Researcher: The target is thymidylate synthase from an unclassified Sphingomonas.

Target sequence: MLIHRQGEWLSAVIGSQSVMMSTETGNYLSLSRIGSRIWELIAQPISLSALCDRLMQDFDVHPDLCRTEVEAFLQALVKHQAVSLSSAAG

Starting nanobody: QVQLVESGGGLVQAGGSLRLSCAASGFSEFRSAMGWYRQAPGKEREFVAAINLLLLTTYYADSVKGRFTISRDNAKNTVYLQMNSLKPEDTAVYYCAVPRAGGDYRSVDADYWGQGTQVTVSS

Folding the sequences together gives this model.
């Protein structure tokens, strides 16, 4: 599974949170510290396994939990049209 | 090891307010959600509210929308439930929980549960 950023989004740090705004819709997303790190790591297309490997360097998390929680977060971003997902199998 | 400790329960008159706290320890802050659930005597445990810990979005059962607010302390692994305009039917043991990874936040299916805190609303 390959992860792509989608749409036109601006982000800024406000206090201890990051905020993303779509320049196309005006919708906002607030990101936790961990959510912000994921957003940074997908600036260029990246596989789910590579993303999780990078996150496990930054956070003490079991591989299975990392994969499951990252997938849940990515589905939320897909719903908000901030990410698209592709697979090699089509 | 994961521990969830609820506090803030008690006896309150109808129309009153309470604020529940859930302090979490022993698990990664990487979890995508935490939630509040409740169980009244003779009833099944039911969903009350949840917060996505990565995207900071909130979810509520229809019966509590507009009255209850879930929030998180940005500096701590602590989640709160502000309960306003309390009704006698809100009387229950309230549990903090970490929903099963990848699961439906609205289900009562959770990986970890606290021991619960009693909320009693008198008329």
């Amino acid at each position: 599974m390959l992860i792509h950023r989608q749409g036109e989004w601006l982000s800024a740090v406000i206090g201890s949170q990051s905020v993303m705004m779509s320049t196309e819709t005006g919708n906002y997303l607030s990101l936790s510290r961990i959510g912000s790190r994921i957003w940074e790591l997908i600036a260029q297309p990246i596989s789910l396994s590579a993303l999780c490997d990078r996150l496990m360097q930054d956070f003490d998390v079991h591989p299975d939990l990392c994969r499951t929680e990252v997938e849940a977060f990515l589905q939320a971003l897909v719903k908000h049209q901030a990410v698209s997902l592709s697979s090699a199998a089509g | 090891q994961v521990q969830l400790v609820e506090s803030g329960g008690g006896l309150v008159q109808a129309g009153g307010s309470l604020r529940l706290s859930c302090a979490a320890s022993g698990f990664s802050e990487f979890r995508s959600a935490m939630g509040w659930y409740r169980q009244a005597p003779g009833k099944e445990r039911e969903f009350v509210a949840a917060i996505n810990l990565l995207l900071l979005t909130t979810y509520y059962a229809d019966s509590v929308k507009g009255r209850f607010t879930i929030s998180r302390d940005n500096a701590k692994n602590t989640v709160y439930l502000q309960m306003n305009s309390l009704k006698p039917e809100d009387t229950a043991v309230y549990y903090c929980a970490v929903p099963r990874a990848g699961g439906d936040y609205r289900s009562v299916d959770a990986d970890y549960w606290g021991q619960g805190t009693q909320v009693t609303v008198s008329s």

Modeller: All structures and binding changes here come from computed predictions of each variant's interface, not from measurements.

Researcher: Binder Ser28, in CDR1, touches target Val61. Does asparagine in place of Ser28 leave affinity intact?

Modeller: Yes, predicted affinity is about the same, so the parent sequence stays. Asparagine adds a hydrogen bond to target Asp60's backbone and reaches Leu65, but binder Phe30 loses target Glu69, perhaps cancelling the gain.

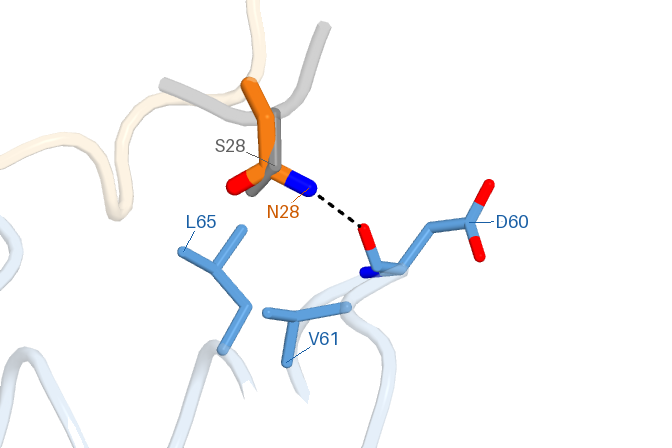
Asparagine (orange) in place of Ser28 (gray), with target Asp60, Val61 and Leu65 (blue). Each close-up shows one of several predicted models, with close polar atoms joined by dashes; the text follows the consensus of the predictions, so the two can differ.

Researcher: Binder Phe30 sits among target Ile34, Leu55, Phe59, Val61, Cys66, Glu69 and Val70. CDR2's Leu54 hydrogen-bonds to target Ser32 and touches Ile34 and Phe73. Would a variant with tryptophan in place of both Phe30 and Leu54 bind better or worse?

Modeller: Better, by prediction, and both mutations carry forward. Trp30 trades target Glu69 for Leu65, while Trp54 keeps a backbone bond to target Ser32 and adds Ile38 and Glu69. Larger rings may fill this hydrophobic surface more fully, though neither can be credited alone.

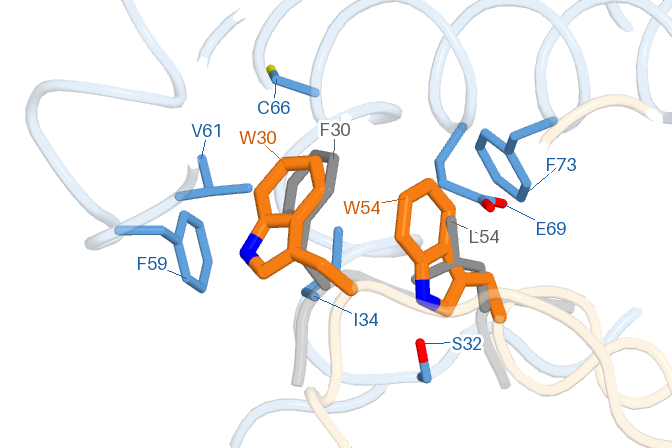
Tryptophan in place of Phe30 and Leu54, with target Ile34, Phe59 and Phe73.

Researcher: Binder Glu29 forms a salt bridge with target Arg33, Trp30 occupies its hydrophobic patch, and binder Leu55 meets target Leu29, Phe73, Ala76 and Leu77. What's the verdict on serine in place of Glu29, leucine in place of Trp30 and phenylalanine in place of Leu55?

Modeller: Unfavorable: far weaker predicted binding, with no reliable placement on the target. Losing the salt bridge and reshaping two hydrophobic contacts could each contribute.

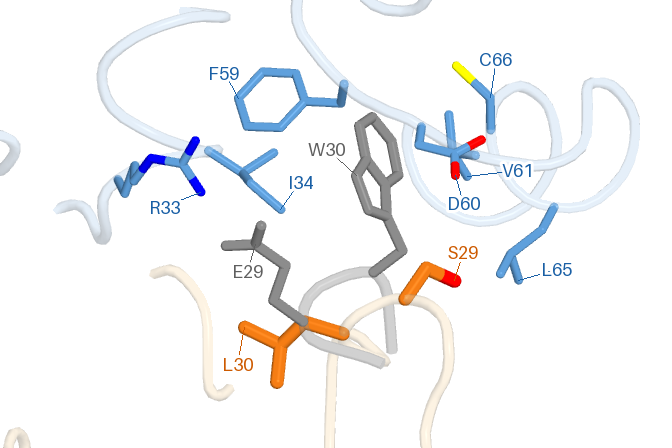
Leucine in place of Trp30 and serine in place of Glu29, overlaid on the parent pose near target Arg33, Ile34 and Phe59.

Researcher: CDR2's Leu53 only grazes target Ser32. Tell me whether serine in place of Leu53 binds better or worse.

Modeller: Worse, as modelled. Position 53 gains a backbone hydrogen bond to target Ser32, so the contacts don't explain the decline.

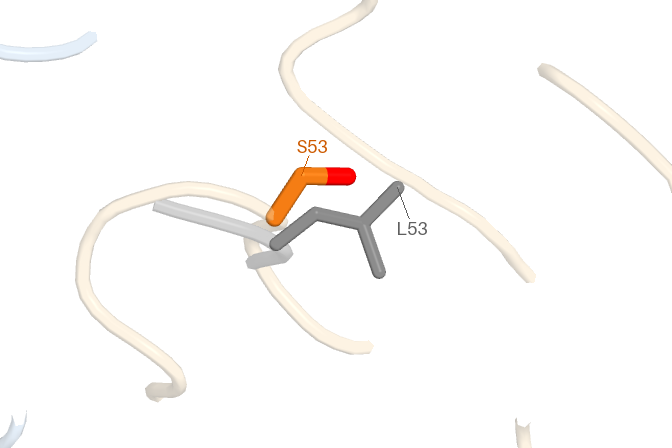
Serine in place of Leu53, with no target residue close enough to show.

Researcher: Binder Arg31 touches target Leu65, binder Leu55 sits by target Phe73, and CDR3's Gly102 skims target Thr68, Glu69 and Ala72. Does affinity survive serine in place of Arg31, tyrosine in place of Leu55 and serine in place of Gly102?

Modeller: No, predicted affinity drops. Ser31 makes no lasting contact, Tyr55 loses target Leu29 and Leu77, and Ser102 remains peripheral. Reduced packing is a plausible cause.

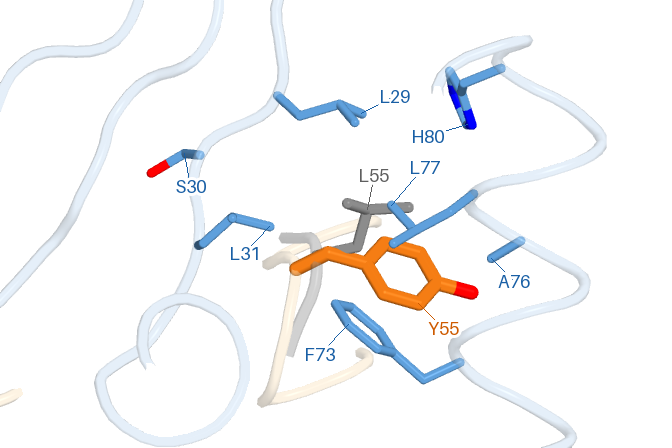
Tyrosine in place of binder Leu55, with target Leu29, Phe73, Ala76 and Leu77.

Researcher: Would threonine in place of binder Leu55 alone, at that same hydrophobic patch, bind better or worse?

Modeller: Worse than the parent sequence, by prediction. Threonine retains only target Phe73, and binder Trp30 loses target Val70. A shorter, polar side chain probably suits this patch poorly.

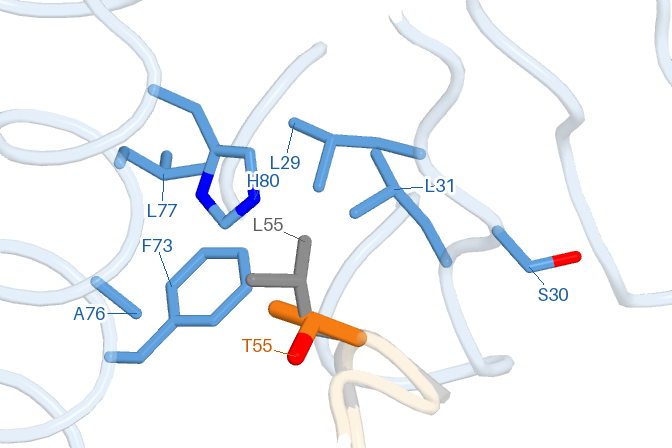
Threonine in place of binder Leu55, with target Leu29, Phe73 and Leu77.

Researcher: Binder Glu29 pairs with target Arg33, binder Ser32 hydrogen-bonds to target Glu69, and binder Leu53 grazes target Ser32. What's the verdict on methionine in place of Glu29, arginine in place of Ser32 and phenylalanine in place of Leu53?

Modeller: Unfavorable: computed binding is much weaker, and no dependable complex emerges. Lost polar contacts or added bulk could be responsible.

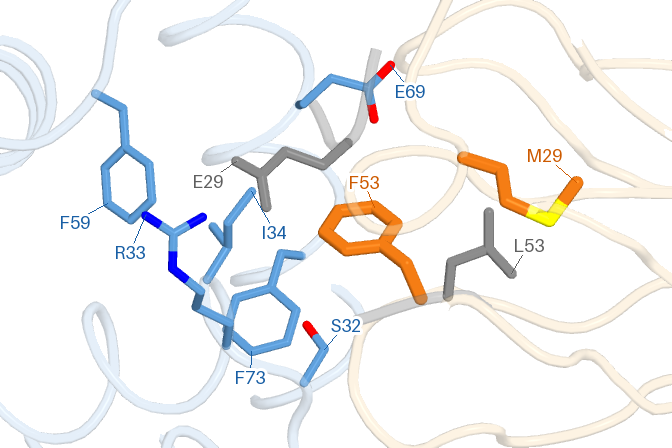
Phenylalanine in place of Leu53 and methionine in place of Glu29, overlaid on the parent pose near target Ser32, Arg33 and Ile34.

Researcher: CDR2's Leu56 rests against target Ser30. Tell me whether aspartate in place of Leu56 binds better or worse.

Modeller: Better in the prediction, so it joins the parent sequence. Aspartate only brushes target Ser30, and binder Leu55 loses target Leu29 and Leu77. The contacts don't account for the gain.

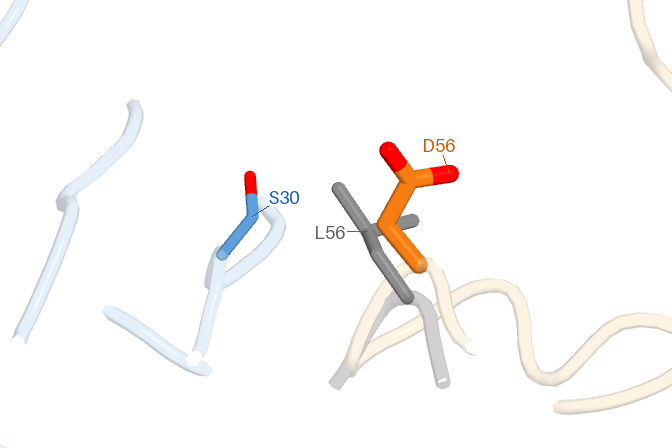
Aspartate in place of Leu56, beside target Ser30.

Researcher: Binder Thr57 and Gly103 lack stable contacts, while Ala101 touches target Glu69. Is affinity unchanged with leucine in place of Thr57, aspartate in place of Ala101 and leucine in place of Gly103?

Modeller: No, predicted affinity increases, and all three carry forward. Leu57 reaches target Leu29 and His80, Leu103 meets target Ala72 and Gln75, and Asp101 grazes target Thr68. Broader packing along the helix may help, though no mutation is isolated.

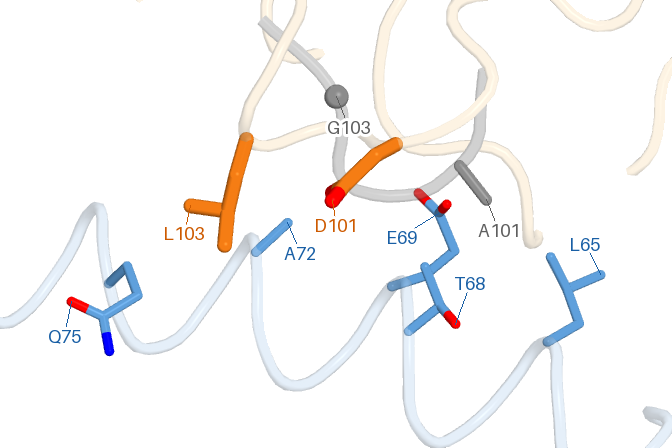
Aspartate in place of Ala101 and leucine in place of Gly103, with target Thr68, Glu69, Ala72 and Gln75.

Researcher: Binder Trp54 contacts target Ser32, Ile34, Ile38, Glu69 and Phe73. What's the verdict on glutamine in place of Trp54?

Modeller: Unfavorable: weaker modelled binding. Glutamine keeps the backbone bond and adds another hydrogen bond to target Ser32, but loses Ile34, Ile38 and Glu69. That bond apparently cannot replace the indole ring's fit.

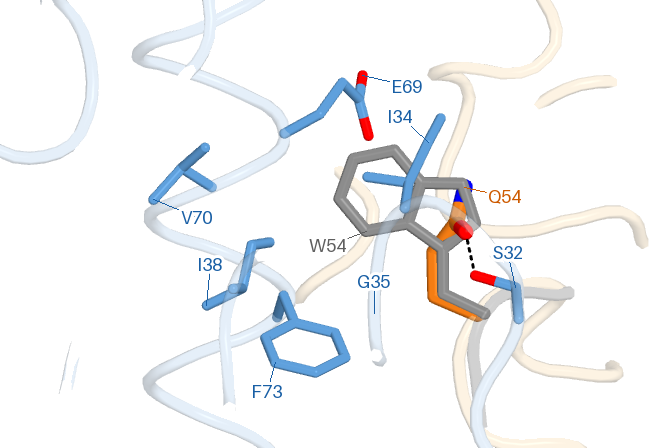
Glutamine in place of Trp54, with target Ser32, Ile34, Ile38 and Phe73.

Researcher: Binder Ser32 now hydrogen-bonds to target Glu69 through both backbone and side chain. Would lysine in place of Ser32 bind better or worse?

Modeller: Far worse, by prediction, with no trustworthy binding orientation. Despite its complementary charge, lysine is probably too long for serine's close-range bonding.

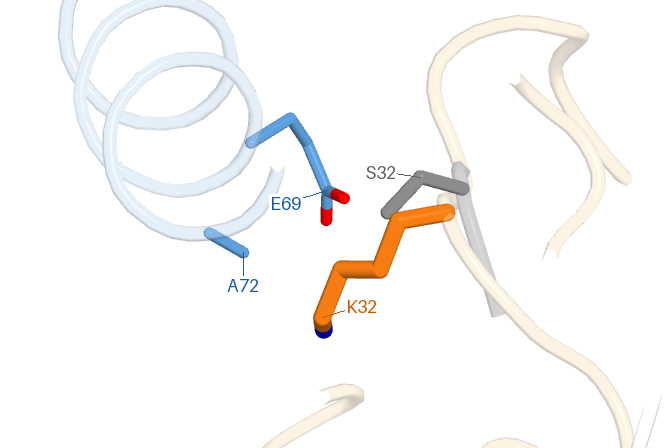
Lysine in place of binder Ser32, with target Glu69 and Ala72.

Researcher: Binder Arg31 touches target Leu65, binder Leu55 touches target Phe73, and Asp56 brushes target Ser30. Tell me how binding fares with histidine in place of Arg31, isoleucine in place of Leu55 and glycine in place of Asp56.

Modeller: It is predicted to be worse. His31 keeps target Leu65, Ile55 adds target Leu29, Leu31, Ala76 and Leu77, and Gly56 bonds backbone to backbone with target Ser30. These richer contacts leave the loss unexplained.

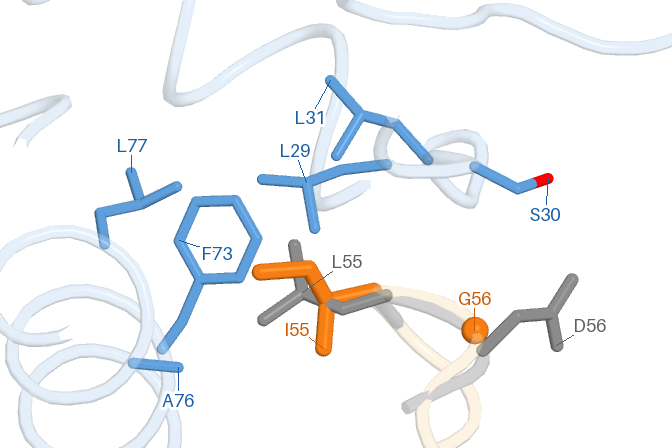
Isoleucine in place of binder Leu55 and glycine in place of Asp56, with target Leu29, Ser30 and Phe73.

Researcher: Binder Leu57 lies against target Leu29 and His80. Does histidine in place of Leu57 leave affinity as it is?

Modeller: No, predicted affinity rises greatly, and histidine enters the parent sequence. It contacts target Ala76, Lys79 and His80, hydrogen-bonding to the last, while binder Leu55 regains target Ala76 and Leu77. A ring that both packs and bonds seems to suit this more polar end of the helix.

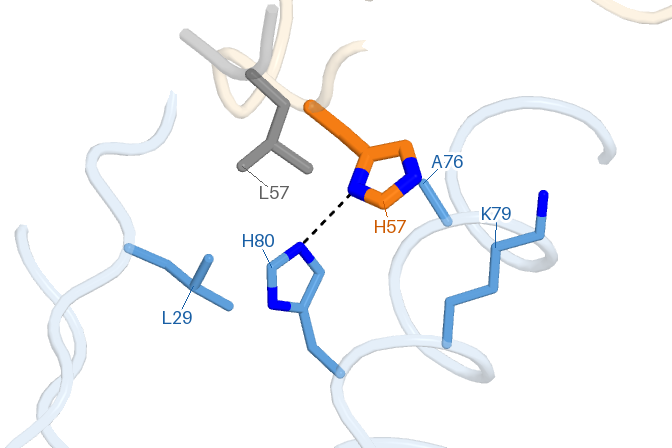
Histidine in place of Leu57, with target Leu29, Ala76, Lys79 and His80.

Researcher: Binder Asp101 touches target Thr68 near the like-charged Glu69, to which binder Gly102's backbone hydrogen-bonds. Would asparagine in place of Asp101 with lysine in place of Gly102 bind better or worse?

Modeller: Far worse, as computed. Lys102 forms a salt bridge with target Glu69 and touches Ala72, but the backbone bond disappears and Asn101 has no stable partner. Better charge matching apparently cannot make up for a disturbed loop.

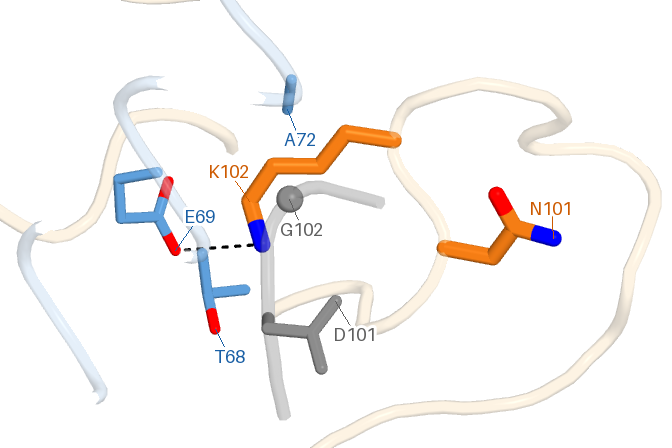
Lysine in place of Gly102 and asparagine in place of Asp101, with target Thr68, Glu69 and Ala72.

Researcher: CDR3's Tyr105 has only glancing contact with target Lys79. What's the verdict on asparagine in place of Tyr105?

Modeller: Unfavorable: much weaker predicted binding. Asparagine makes no lasting contact, binder Asp101 loses target Thr68, and Gly102 loses its bond to target Glu69. Tyrosine may hold CDR3 in shape.

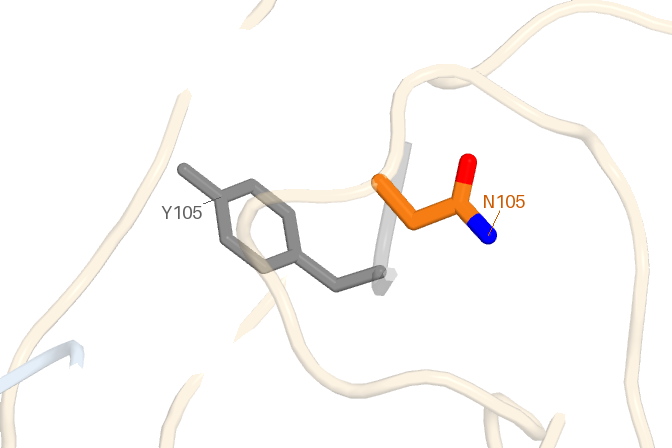
Asparagine in place of Tyr105, with the parent overlaid on the new pose and no target residue close enough to show.

Researcher: Binder Trp54 still spans target Ser32, Ile34, Ile38, Glu69 and Phe73. Tell me whether tyrosine in place of Trp54 binds better or worse.

Modeller: Far worse in the prediction, with no convincing docked arrangement. Tryptophan's particular shape seems to matter beyond aromaticity, though why tyrosine fares worse than glutamine is unclear.

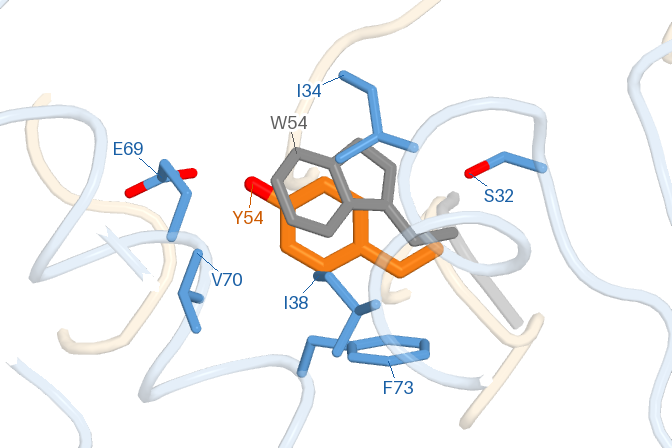
Tyrosine in place of Trp54, overlaid on the parent pose near target Ile34, Ile38 and Phe73.

Researcher: Binder Gly102 has that backbone bond to target Glu69. Does methionine in place of Gly102 leave affinity intact?

Modeller: No, modelled affinity drops. Methionine reaches target Ala72, but the bond is lost, as with lysine. Glycine probably lets the backbone approach the helix closely.

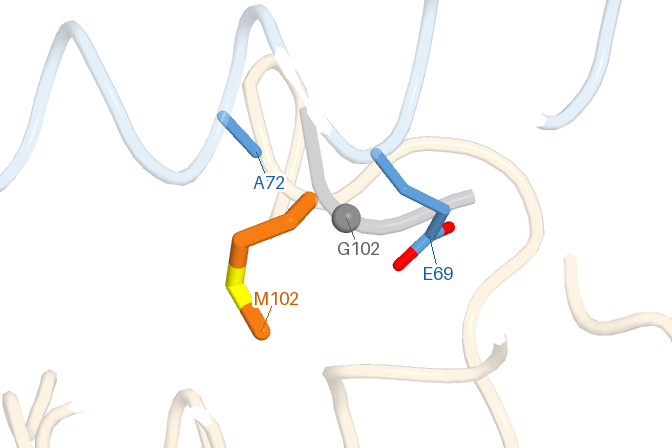
Methionine in place of Gly102, with target Glu69 and Ala72.

Researcher: Binder Glu29 pairs with target Arg33 and leans on Ile34. Would aspartate in place of Glu29 bind better or worse?

Modeller: Worse than the parent sequence, by prediction. Aspartate only skims both residues, suggesting that it is too short to maintain the salt bridge.

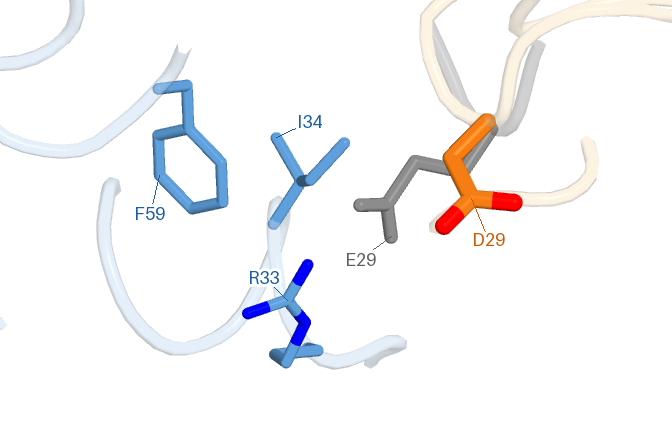
Aspartate in place of Glu29, with target Arg33, Ile34 and Phe59.

Researcher: Which design is best overall?

Modeller: The one carrying Trp30, Trp54, Asp56, His57, Asp101 and Leu103. Its interface is confidently modelled, and its predicted binding is far better than the starting nanobody's.

Final sequence: QVQLVESGGGLVQAGGSLRLSCAASGFSEWRSAMGWYRQAPGKEREFVAAINLWLDHTYYADSVKGRFTISRDNAKNTVYLQMNSLKPEDTAVYYCAVPRDGLDYRSVDADYWGQGTQVTVSS

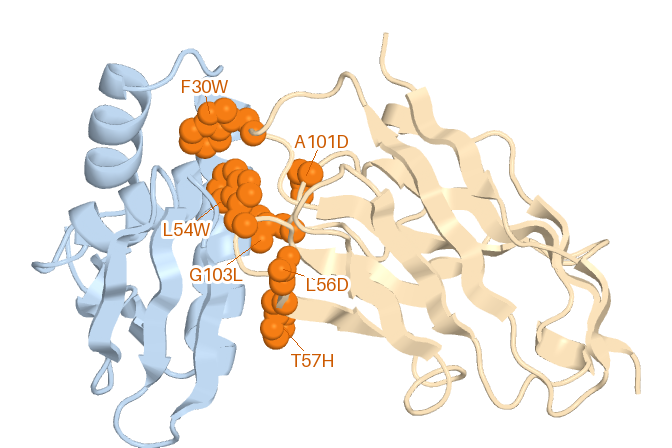
The final complex, with the target pale blue, the binder pale orange and side chains that differ from the start as orange spheres.

Researcher: What does this target want from a binder?

Modeller: The predictions favor a hydrophobic center of binder Trp30, Trp54 and Leu55, covering the surface around target Ile34, Phe59 and Phe73. Around it, they favor polar groups with suitable reach: binder Glu29 for target Arg33, binder Ser32 and the Gly102 backbone for target Glu69, and binder His57 for target His80. Binder Leu53, Asp56 and Tyr105 are preferred to the alternatives tried despite little direct contact, while Asp101 and Leu103 have support only in combination.

They disfavor glutamine or tyrosine at binder position 54, threonine at 55, a shorter acid at 29, and long side chains at 32 or 102, even positive ones facing target Glu69. Extra contacts alone do not reliably improve predicted binding.